The target is a DUF192 domain-containing protein from Paracoccaceae; the binder is a 68-residue minibinder. Both chains are numbered sequentially.

Target sequence: MTILNRVGGAALVCAALFISGEIVRAQSTIGPSTATSQCAADQVLVTVPDGVHGFNVEVADTEQDRARGLMFRERMAADAGMLFVYPDSAPRAFWMRNTLIPLDIIFADAGGTVVSIAANAVPGDETPLPSKGAAQFVLEVNGGVAQRLGITAGHSVLRHRAIPSAQSSFPCVALE

Starting design: QTYNVNLGHGGFDPRKFEDLSNDELREVAATLSPSDRIMFGRMMLAFEKDDEDRKRALQEIIDEAKAQ

Here is the predicted structure of the unmutated complex.
């Protein structure tokens, strides 16, 4: 008969739940940690109709880093990417020379709104992949991810500390 | 004069070249390796909409570089 389970377990579970509840409440009151995660230098958030998706990114914000991009990478984690940061909003073109993995290339305007996507860019393909509009930010992720997550032009918004809050429809407040 | 042509993965900006004549585009291409001439021509073509003479000049740059 499971009588021990009902009495001893219930009392310990109640005490553990109160402690866990307070731990959860303490974790919930760590707002800067949650906001830091949303605005961390290595995190991009992307809005979609049914929620928000996060990527762990390297940031390419110099001419040299942008020119290198993800060239010569043999693999990239499923939730990883590269955020290209430009000093101005302009037409951009990418290509897959020396790029060994398939990429989705997500072009975004000065406010982080996606303007076009070059989806499933083919490794080694030297066909130019131009933005369909002015872009100031570009997010590269593994090929096929944008379609699977519902990231679309005109609706999805990138959020990162490099994207000015005053211009973004989905602002990120830089921490620290 | 020397043109800075960035043909790296995320480096191309067509605005740096949009006001050039077709002869000036050929001069820019002449500063590049054959493979980079092909890419420069292709990158410029990707943004060209309605100027058939410019499209033809860019295609000639590409074709001539491929023959090398």
């Amino acid at each position: 008969m499971t009588i021990l389970n009902r009495v001893g377990g219930a009392a310990l579970v109640c005490a553990a739940l109160f402690i866990s509840g307070e731990i959860v409440r303490a974790q919930s009151t760590i707002g800067p940690s949650t906001a830091t995660s949303q605005c961390a230098a290595d995190q991009v958030l992307v809005t979609v109709p049914d929620g928000v998706h996060g990527f762990n990114v390297e940031v390419a914000d110099t001419e040299q880093d942008r020119a290198r991009g993800l060239m010569f990478r043999e693999r990239m984690a499923a939730d990883a990417g590269m955020l290209f940061v430009y000093p101005d909003s302009a037409p951009r073109a990418f290509w897959m020379r020396n790029t060994l993995i398939p990429l989705d290339i997500i072009f975004a305007d000065a406010g982080g709104t996606v303007v076009s996507i070059a989806a499933n860019a083919v490794p080694g393909d030297e066909t130019p992949l131009p933005s369909k509009g002015a872009a100031q930010f570009v997010l590269e992720v593994n090929g096929g991810v944008a379609q699977r997550l519902g990231i679309t032009a005109g609706h999805s918004v990138l959020r990162h500390r490099a994207i000015p809050s005053a211009q973004s429809s989905f602002p990120c407040v830089a921490l620290e | 004069q020397t043109y800075n042509v960035n043909l790296g993965h995320g480096g191309f900006d067509p605005r740096k070249f949009e006001d050039l004549s077709n002869d000036e585009l050929r001069e820019v291409a002449a500063t590049l390796s054959p493979s980079d001439r092909i890419m420069f021509g292709r990158m410029m073509l990707a943004f060209e909409k309605d100027d058939e003479d410019r499209k033809r000049a860019l295609q000639e740059i590409i074709d001539e570089a491929k023959a090398q």

The starting design meets the target through two regions, an N-terminal loop and its second helix. In the loop, the backbone of L7 hydrogen-bonds to target W95. H9 reaches into a pocket lined by target G69, M71, F84, F94 and E140, hydrogen-bonding to E140 and to the backbone of W95, while its own backbone pairs with that of A67. G10 makes backbone hydrogen bonds to R66 and Y86, and R15 forms a salt bridge with D88. On the helix, S35 and D36 engage target R97, and M39, R42, M43, A46 and F47 cover a largely nonpolar surface that includes A93, W95, P128 and P130.

Every structure here is a computed model, and every change in binding reflects how a structure prediction model scores that variant's interface; nothing has been measured. Each round starts from the working design, the best-scoring sequence so far.

## Round 1: F12L

F12 sits in the binder's loop, where its aromatic side chain only grazes target A93. The mutation replaces it with leucine, which is smaller and still nonpolar. The variant comes out far behind in the prediction, so F12 stays. L12 grazes A93 just as F12 does, and no other contact changes. The contacts therefore do not explain the size of the drop.

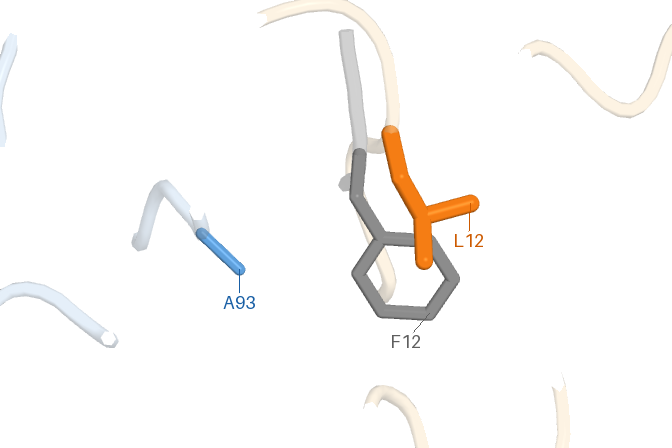
F12L beside target A93, with the old side chain in gray, the new one in orange and the target in blue. Each close-up shows one of several predicted models, with close polar atoms joined by dashes; the text follows the consensus of the predictions, so the two can differ.

## Round 2: F47Y

F47, on the second helix, lies against target P91, R92, A93 and P130. Tyrosine keeps the aromatic ring and adds a hydroxyl group. Computed binding goes down, and the working design is unchanged. Y47 keeps all four contacts, and its side chain gains hydrogen bonds to the backbone of R92 and A93, while S35 gains one to R97. Extra hydrogen bonds evidently do not guarantee a better score; perhaps a polar group is poorly suited to this mostly nonpolar spot.

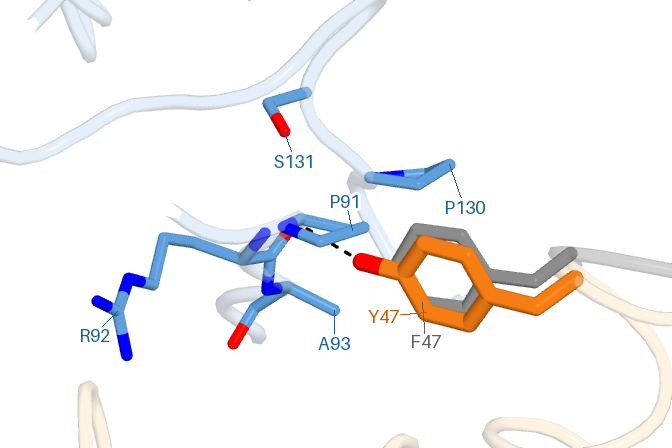
F47Y with target P91, R92, A93, P130 and S131.

## Round 3: N6K + G8I

Both mutations fall in the loop. N6 brushes target E63 and A67, and G8 lightly touches A67 and W95. Lysine brings a positive charge near E63, and isoleucine gives position 8 a bulky nonpolar side chain. The pair is predicted to bind worse and is not carried forward. K6 finds no lasting partner on the target. I8 does rest against A67, and its backbone hydrogen-bonds to W95, but the loop's pairing shifts: H9, G11 and F12 gain backbone hydrogen bonds to W95 or A93, while G10 loses those to R66 and Y86. The bulk at position 8 may drive that shift, though the two mutations are not separated here.

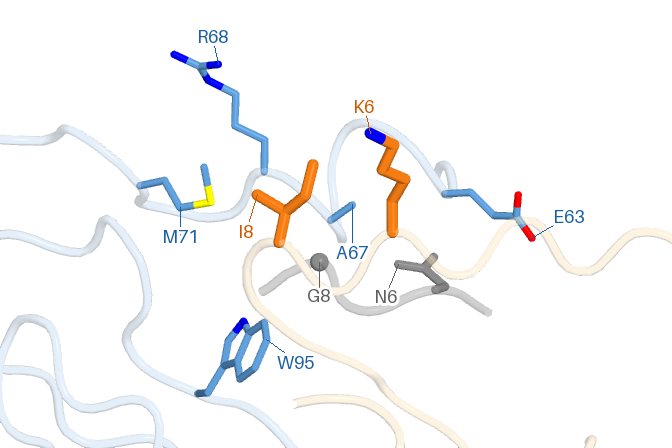
N6K and G8I with target E63, A67, R68, M71 and W95.

## Round 4: P14W + A46R

P14, in the loop, lightly touches target P91; A46, on the second helix, sits against P130. Both residues give way to much larger ones, one aromatic and one charged. The double mutant is disfavored by the calculation, and the working design stands. W14 settles more fully against P91, and R46 spans P128 and P130, but F47 loses its contact with P130. R46 may be crowding its neighbor there, although the pair of mutations cannot be untangled.

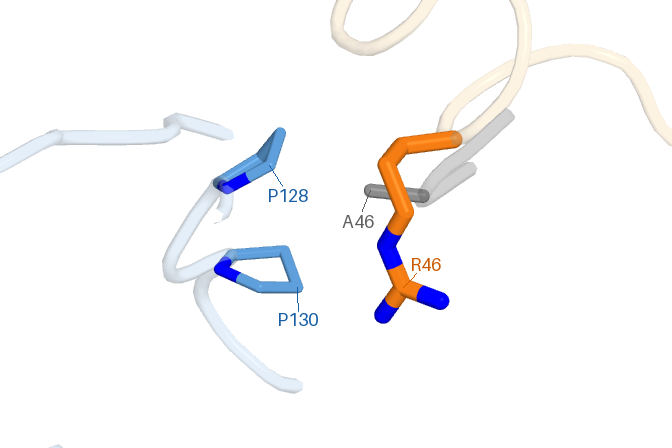
P14W and A46R, showing A46R near target P128 and P130.

## Round 5: D13M

D13 is an acidic loop residue that comes near target R92 without forming a firm contact. Methionine removes the charge and adds a longer, nonpolar side chain. The computed binding falls sharply, and D13 is retained. The model gives no trustworthy placement for the variant, so no new contacts can be read. Losing a negative charge close to R92 is one plausible reason.

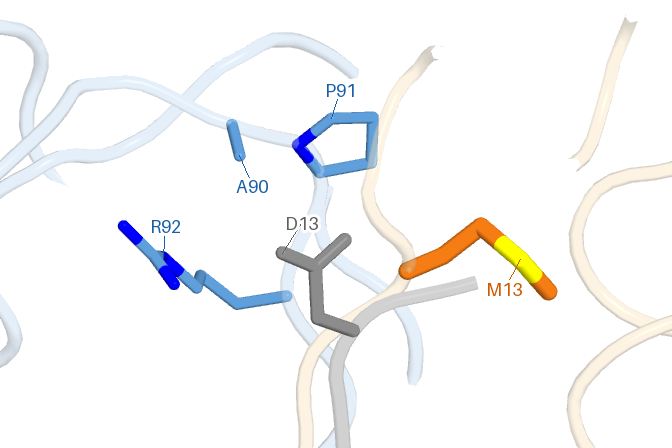
D13M with target A90, P91 and R92.

## Round 6: R42N + M43W

These neighbors sit on the second helix. R42 lies along target P128, and M43 touches A93, W95 and P128. Asparagine is shorter and uncharged; tryptophan is larger and rigid where methionine is flexible. The combination comes out far behind in the prediction and is set aside. The variant has no reliable pose, so its contacts remain unknown. A bulky ring in place of M43 may fit poorly, but the loss of R42 could matter as much.

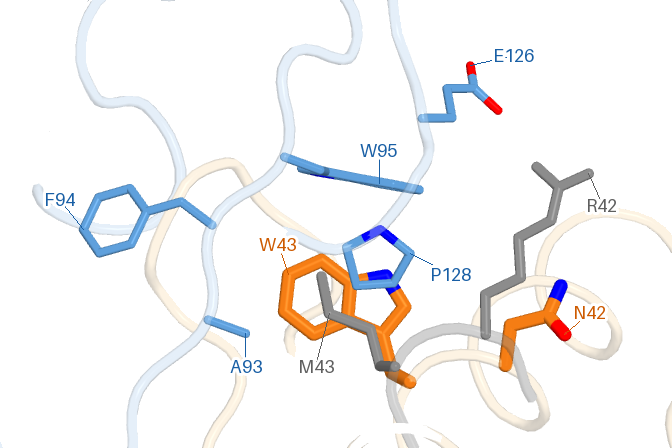
R42N and M43W with target A93, F94, W95, E126 and P128.

## Round 7: F47K

This mutation returns to F47, whose ring covers target P91, R92, A93 and P130. Lysine swaps that ring for a flexible, positively charged chain. The calculation strongly disfavors the change, and F47 remains. No dependable pose emerges for K47. The likely reason is the loss of a large nonpolar surface, with a positive charge placed near R92 instead.

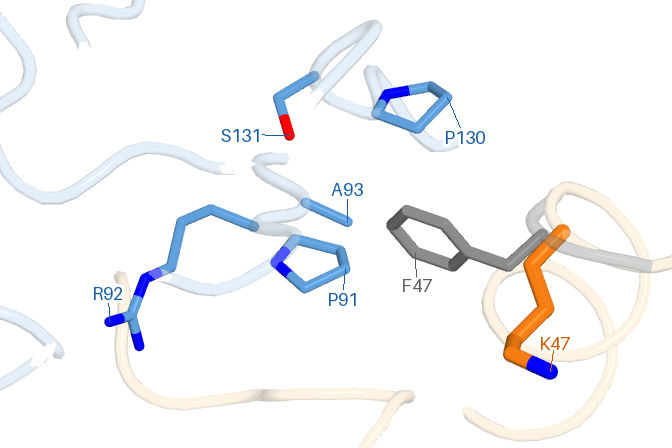
F47K, laid onto the earlier design's pose, with target P91, R92, A93, P130 and S131.

## Round 8: P14L + A46Y

Positions 14 and 46 change together again. P14 still grazes target P91, and A46 still rests on P130. Leucine is nonpolar and more flexible than proline, while tyrosine is far larger than alanine. The pair is predicted to bind far worse, and neither mutation is kept. L14 has no lasting contact with the target; Y46 still meets P130, and L7 now touches W95. The lost touch at position 14 and the added bulk at 46 are both candidate causes, and this round cannot choose between them.

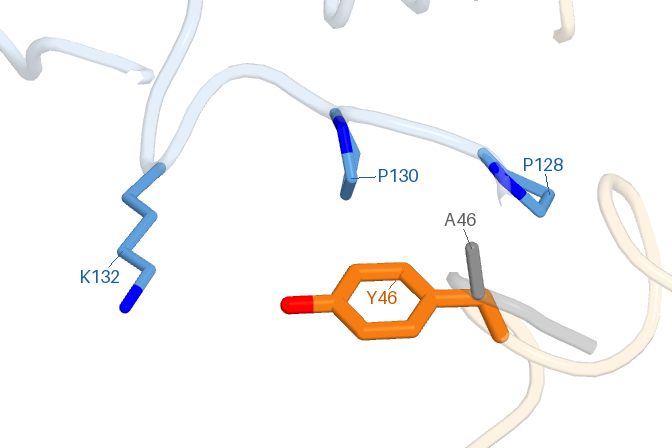
P14L and A46Y, showing A46Y near target P128, P130 and K132.

## Round 9: L7F

L7 opens the loop's contact with the target through a backbone hydrogen bond to W95. Phenylalanine leaves the backbone in place but enlarges the side chain. The variant falls behind the working design in computed binding, so L7 stays. F7 keeps the hydrogen bond and adds a ring against W95, and F12 gains a backbone hydrogen bond to A93, but M43 loses its contact with A93. The larger side chain may disturb the nearby packing more than it helps.

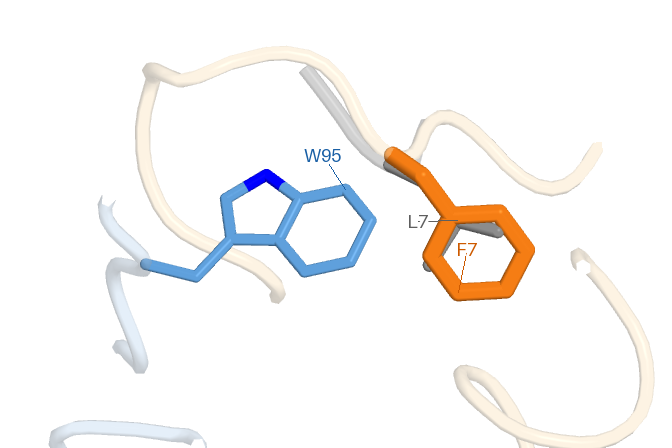
L7F beside target W95.

## Round 10: H9R + F12L

H9 occupies the pocket described at the start, bonded to target E140 and to the backbone of W95; F12 only skims A93. Arginine is longer than histidine and carries a full positive charge, and leucine is the same replacement tried in Round 1. Together they are predicted to bind better, and both enter the working design.

The side chain of R9 hydrogen-bonds to T99 and to the backbone of A67 and R68, and lies along M71, F84, F94 and W95, while its backbone bonds to Y86. L12 skims P91 and R92. Nearby, G10 exchanges its bonds to R66 and Y86 for backbone bonds to R92 and A93, D13 moves against A90, and R15 loses its salt bridge with D88. Arginine's reach and its capacity for several hydrogen bonds probably help. F12L did poorly alone, but H9R was never tested without it, so the gain belongs to the pair.

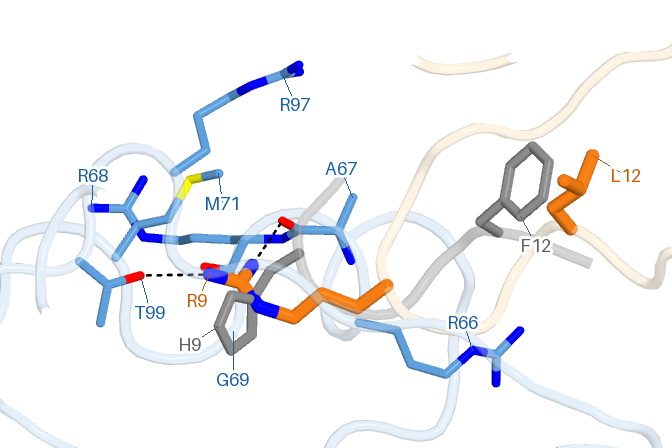
H9R and F12L, showing position 9 among target R66, A67, R68, G69, M71, R97 and T99.

## Round 11: R9D

The new R9 holds the backbone of target A67 and R68, bonds to T99, and lines M71, F84, F94 and W95. Aspartate is much shorter and reverses the charge. Computed binding drops steeply, and R9 is kept. The model does not settle on a believable pose for D9. A short acidic side chain probably cannot replace either the reach or the hydrogen bonding of arginine.

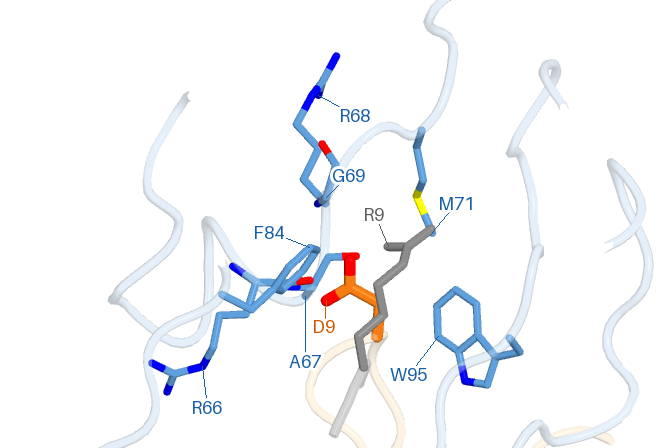
R9D, laid onto the earlier design's pose, with target R66, A67, R68, G69, M71, F84 and W95.

## Round 12: N6D

N6 now only brushes target E63. Aspartate is nearly the same size as asparagine but negatively charged. The mutation comes out far behind in the prediction, and N6 stays. The variant's pose is too uncertain to read. Placing an acid beside acidic E63 would be expected to cause repulsion, which may be part of the answer.

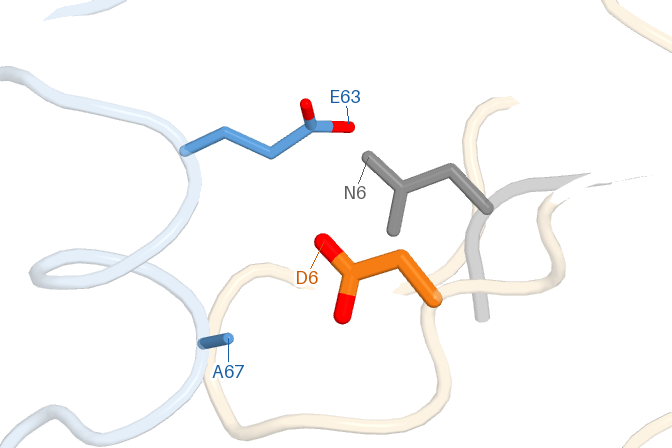
N6D with target E63 and A67.

## Round 13: L7V

L7 still contributes its backbone hydrogen bond to target W95. Valine is a little smaller than leucine and just as nonpolar. This variant is favored by the calculation, and V7 joins the working design. The backbone bond to W95 remains, and the only listed change is the loss of a hydrogen bond between R42 and T127. The contacts do not account for the gain, though a compact side chain may simply fit better here than a large one such as F7.

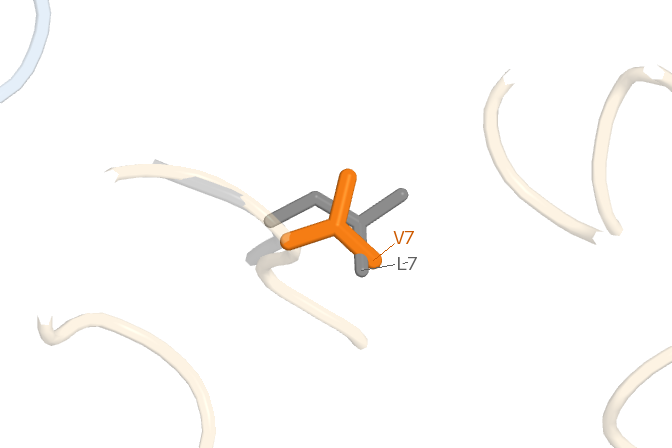
L7V, with no target residue close enough to the side chain to be drawn.

## Round 14: R15L + M43Y

By this point the side chain of R15 hydrogen-bonds to the backbone of target S89 and lies over A90 and P91, while M43 touches A93 and P128. Leucine removes the charge at position 15, and tyrosine puts a ring at 43. The double mutant is predicted to bind far worse, and both original residues remain. It has no credible pose. Leucine cannot form the hydrogen bond to S89, which may contribute, but the share of each mutation is unknown.

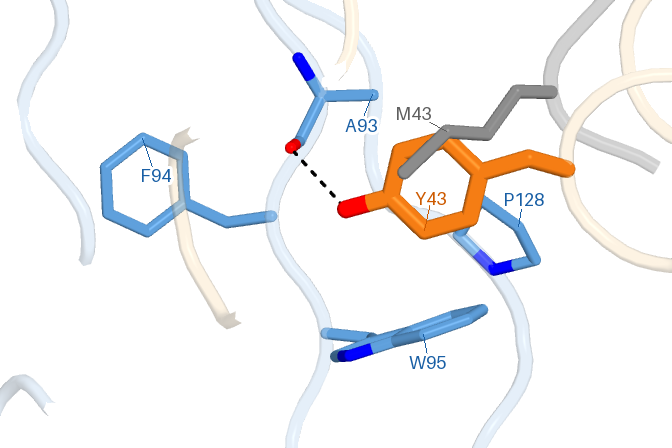
R15L and M43Y, showing M43Y near target A93, F94, W95 and P128.

## Round 15: A46H

This time A46, resting on target P130, changes alone. Histidine is larger, polar and aromatic. The prediction puts it far behind, and A46 is kept. H46 still meets P130, but the loop rearranges: the side chain of R9 loses its hydrogen bonds to the backbone of A67 and R68 and its contact with F84, gaining only a backbone pairing and packing with A67. N6 also moves against A67. The extra bulk at 46 may be what unsettles the fit.

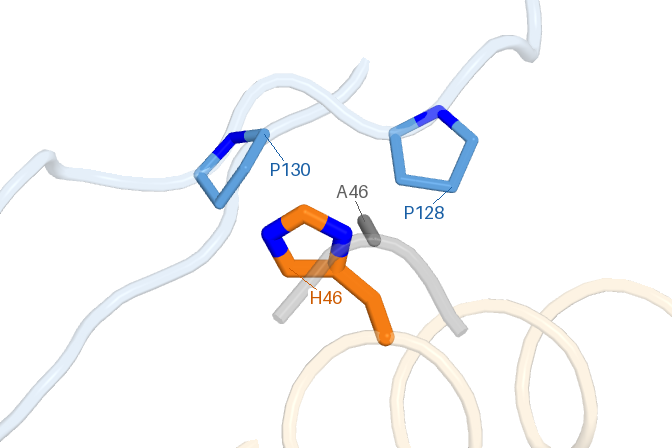
A46H with target P128 and P130.

## Round 16: P14I

P14, now firmly against target P91, is also changed on its own. Isoleucine is nonpolar too, but bulkier. Computed binding goes down by a large margin, so proline stays. I14 still touches P91, yet D13 loses A90 and M43 loses A93. The larger side chain may be displacing its surroundings, since the direct contact itself survives.

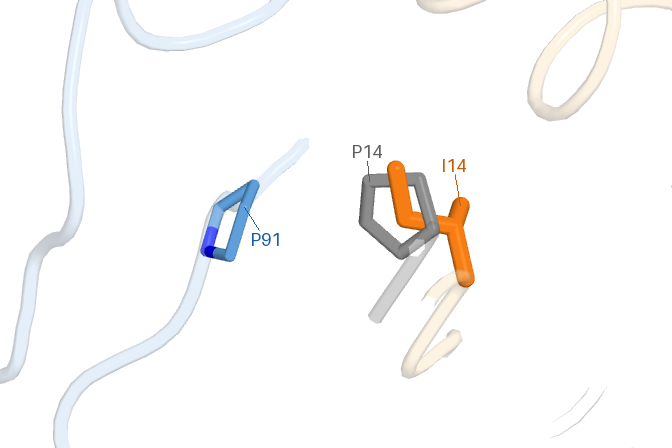
P14I beside target P91.

## Round 17: G11E

G11 has no lasting contact with the target. Glutamate gives this loop position a long, negatively charged side chain. The variant comes out ahead in the prediction, and E11 enters the working design. It forms a salt bridge with R66, though it also lies near the like-charged E63, and R9 loses its hydrogen bond to the backbone of R68. The new charge pairing probably outweighs those costs.

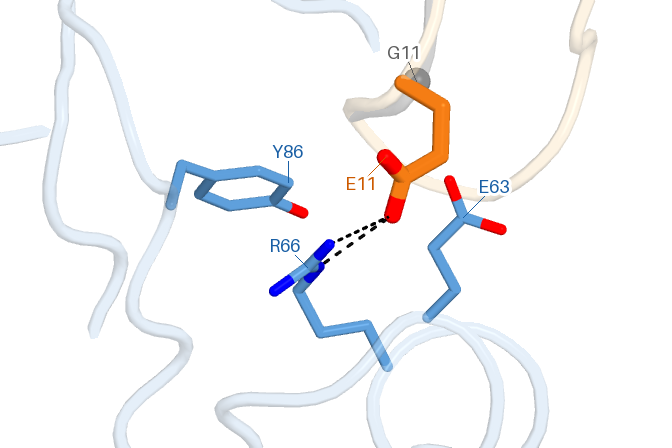
G11E with target E63, R66 and Y86.

## Round 18: G8A

G8 lightly touches target A93 and W95. Alanine adds a single methyl group. Computed binding is essentially unchanged, so the working design keeps G8. A8 rests on A67, and R9 regains its bond to the backbone of R68 and its contact with M71, but V7 loses its backbone bond to W95. These gains and losses may roughly cancel.

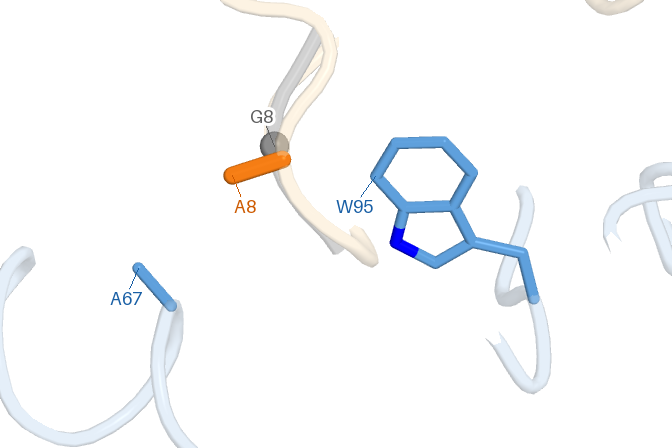
G8A with target A67 and W95.

## The final design

The working design after the last round carries L7V, H9R, G11E and F12L, and is predicted to bind far better than the starting design.

Final design: QTYNVNVGRGELDPRKFEDLSNDELREVAATLSPSDRIMFGRMMLAFEKDDEDRKRALQEIIDEAKAQ

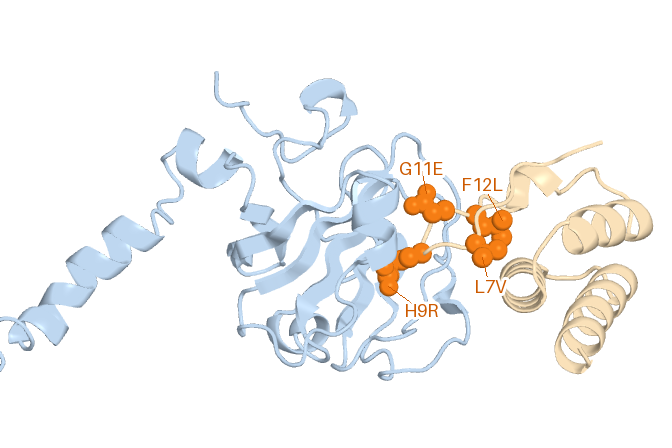
The whole final complex, with the target in pale blue, the binder in pale orange and the side chains that differ from the start as orange spheres.

## What this target wants from a binder

The predictions favor a loop that combines polar reach with close backbone contact. Position 9 appears central: a long, positively charged arginine can bond to the target backbone at R66 and A67 while lying along F84, F94 and W95, and a short acid there is strongly disfavored. Position 11 suits an acid that can pair with R66. Position 7 favors a compact nonpolar side chain, valine over leucine, with its backbone bonded to W95. Position 8 tolerates alanine, while isoleucine fell behind only in company with N6K. An acid at position 6, near E63, is best avoided. D13 and P14 are best left alone; all three replacements tried at 14 fell behind, though only isoleucine was tested singly.

On the helix, the nonpolar surface around P91, A93, P128 and P130 calls for a large, purely nonpolar aromatic at 47, where both a hydroxyl and a positive charge cost predicted binding. Position 46 favors a small residue: arginine, tyrosine and histidine all fell behind, histidine on its own. M43 seems better kept than exchanged for a bulky aromatic, and R15 and R42 better kept than made uncharged, but those changes were only tried in pairs. Leucine at position 12 is also unsettled, since it lost ground alone and gained only alongside H9R. More broadly, an added contact is no guarantee of a better prediction if it disturbs the contacts around it.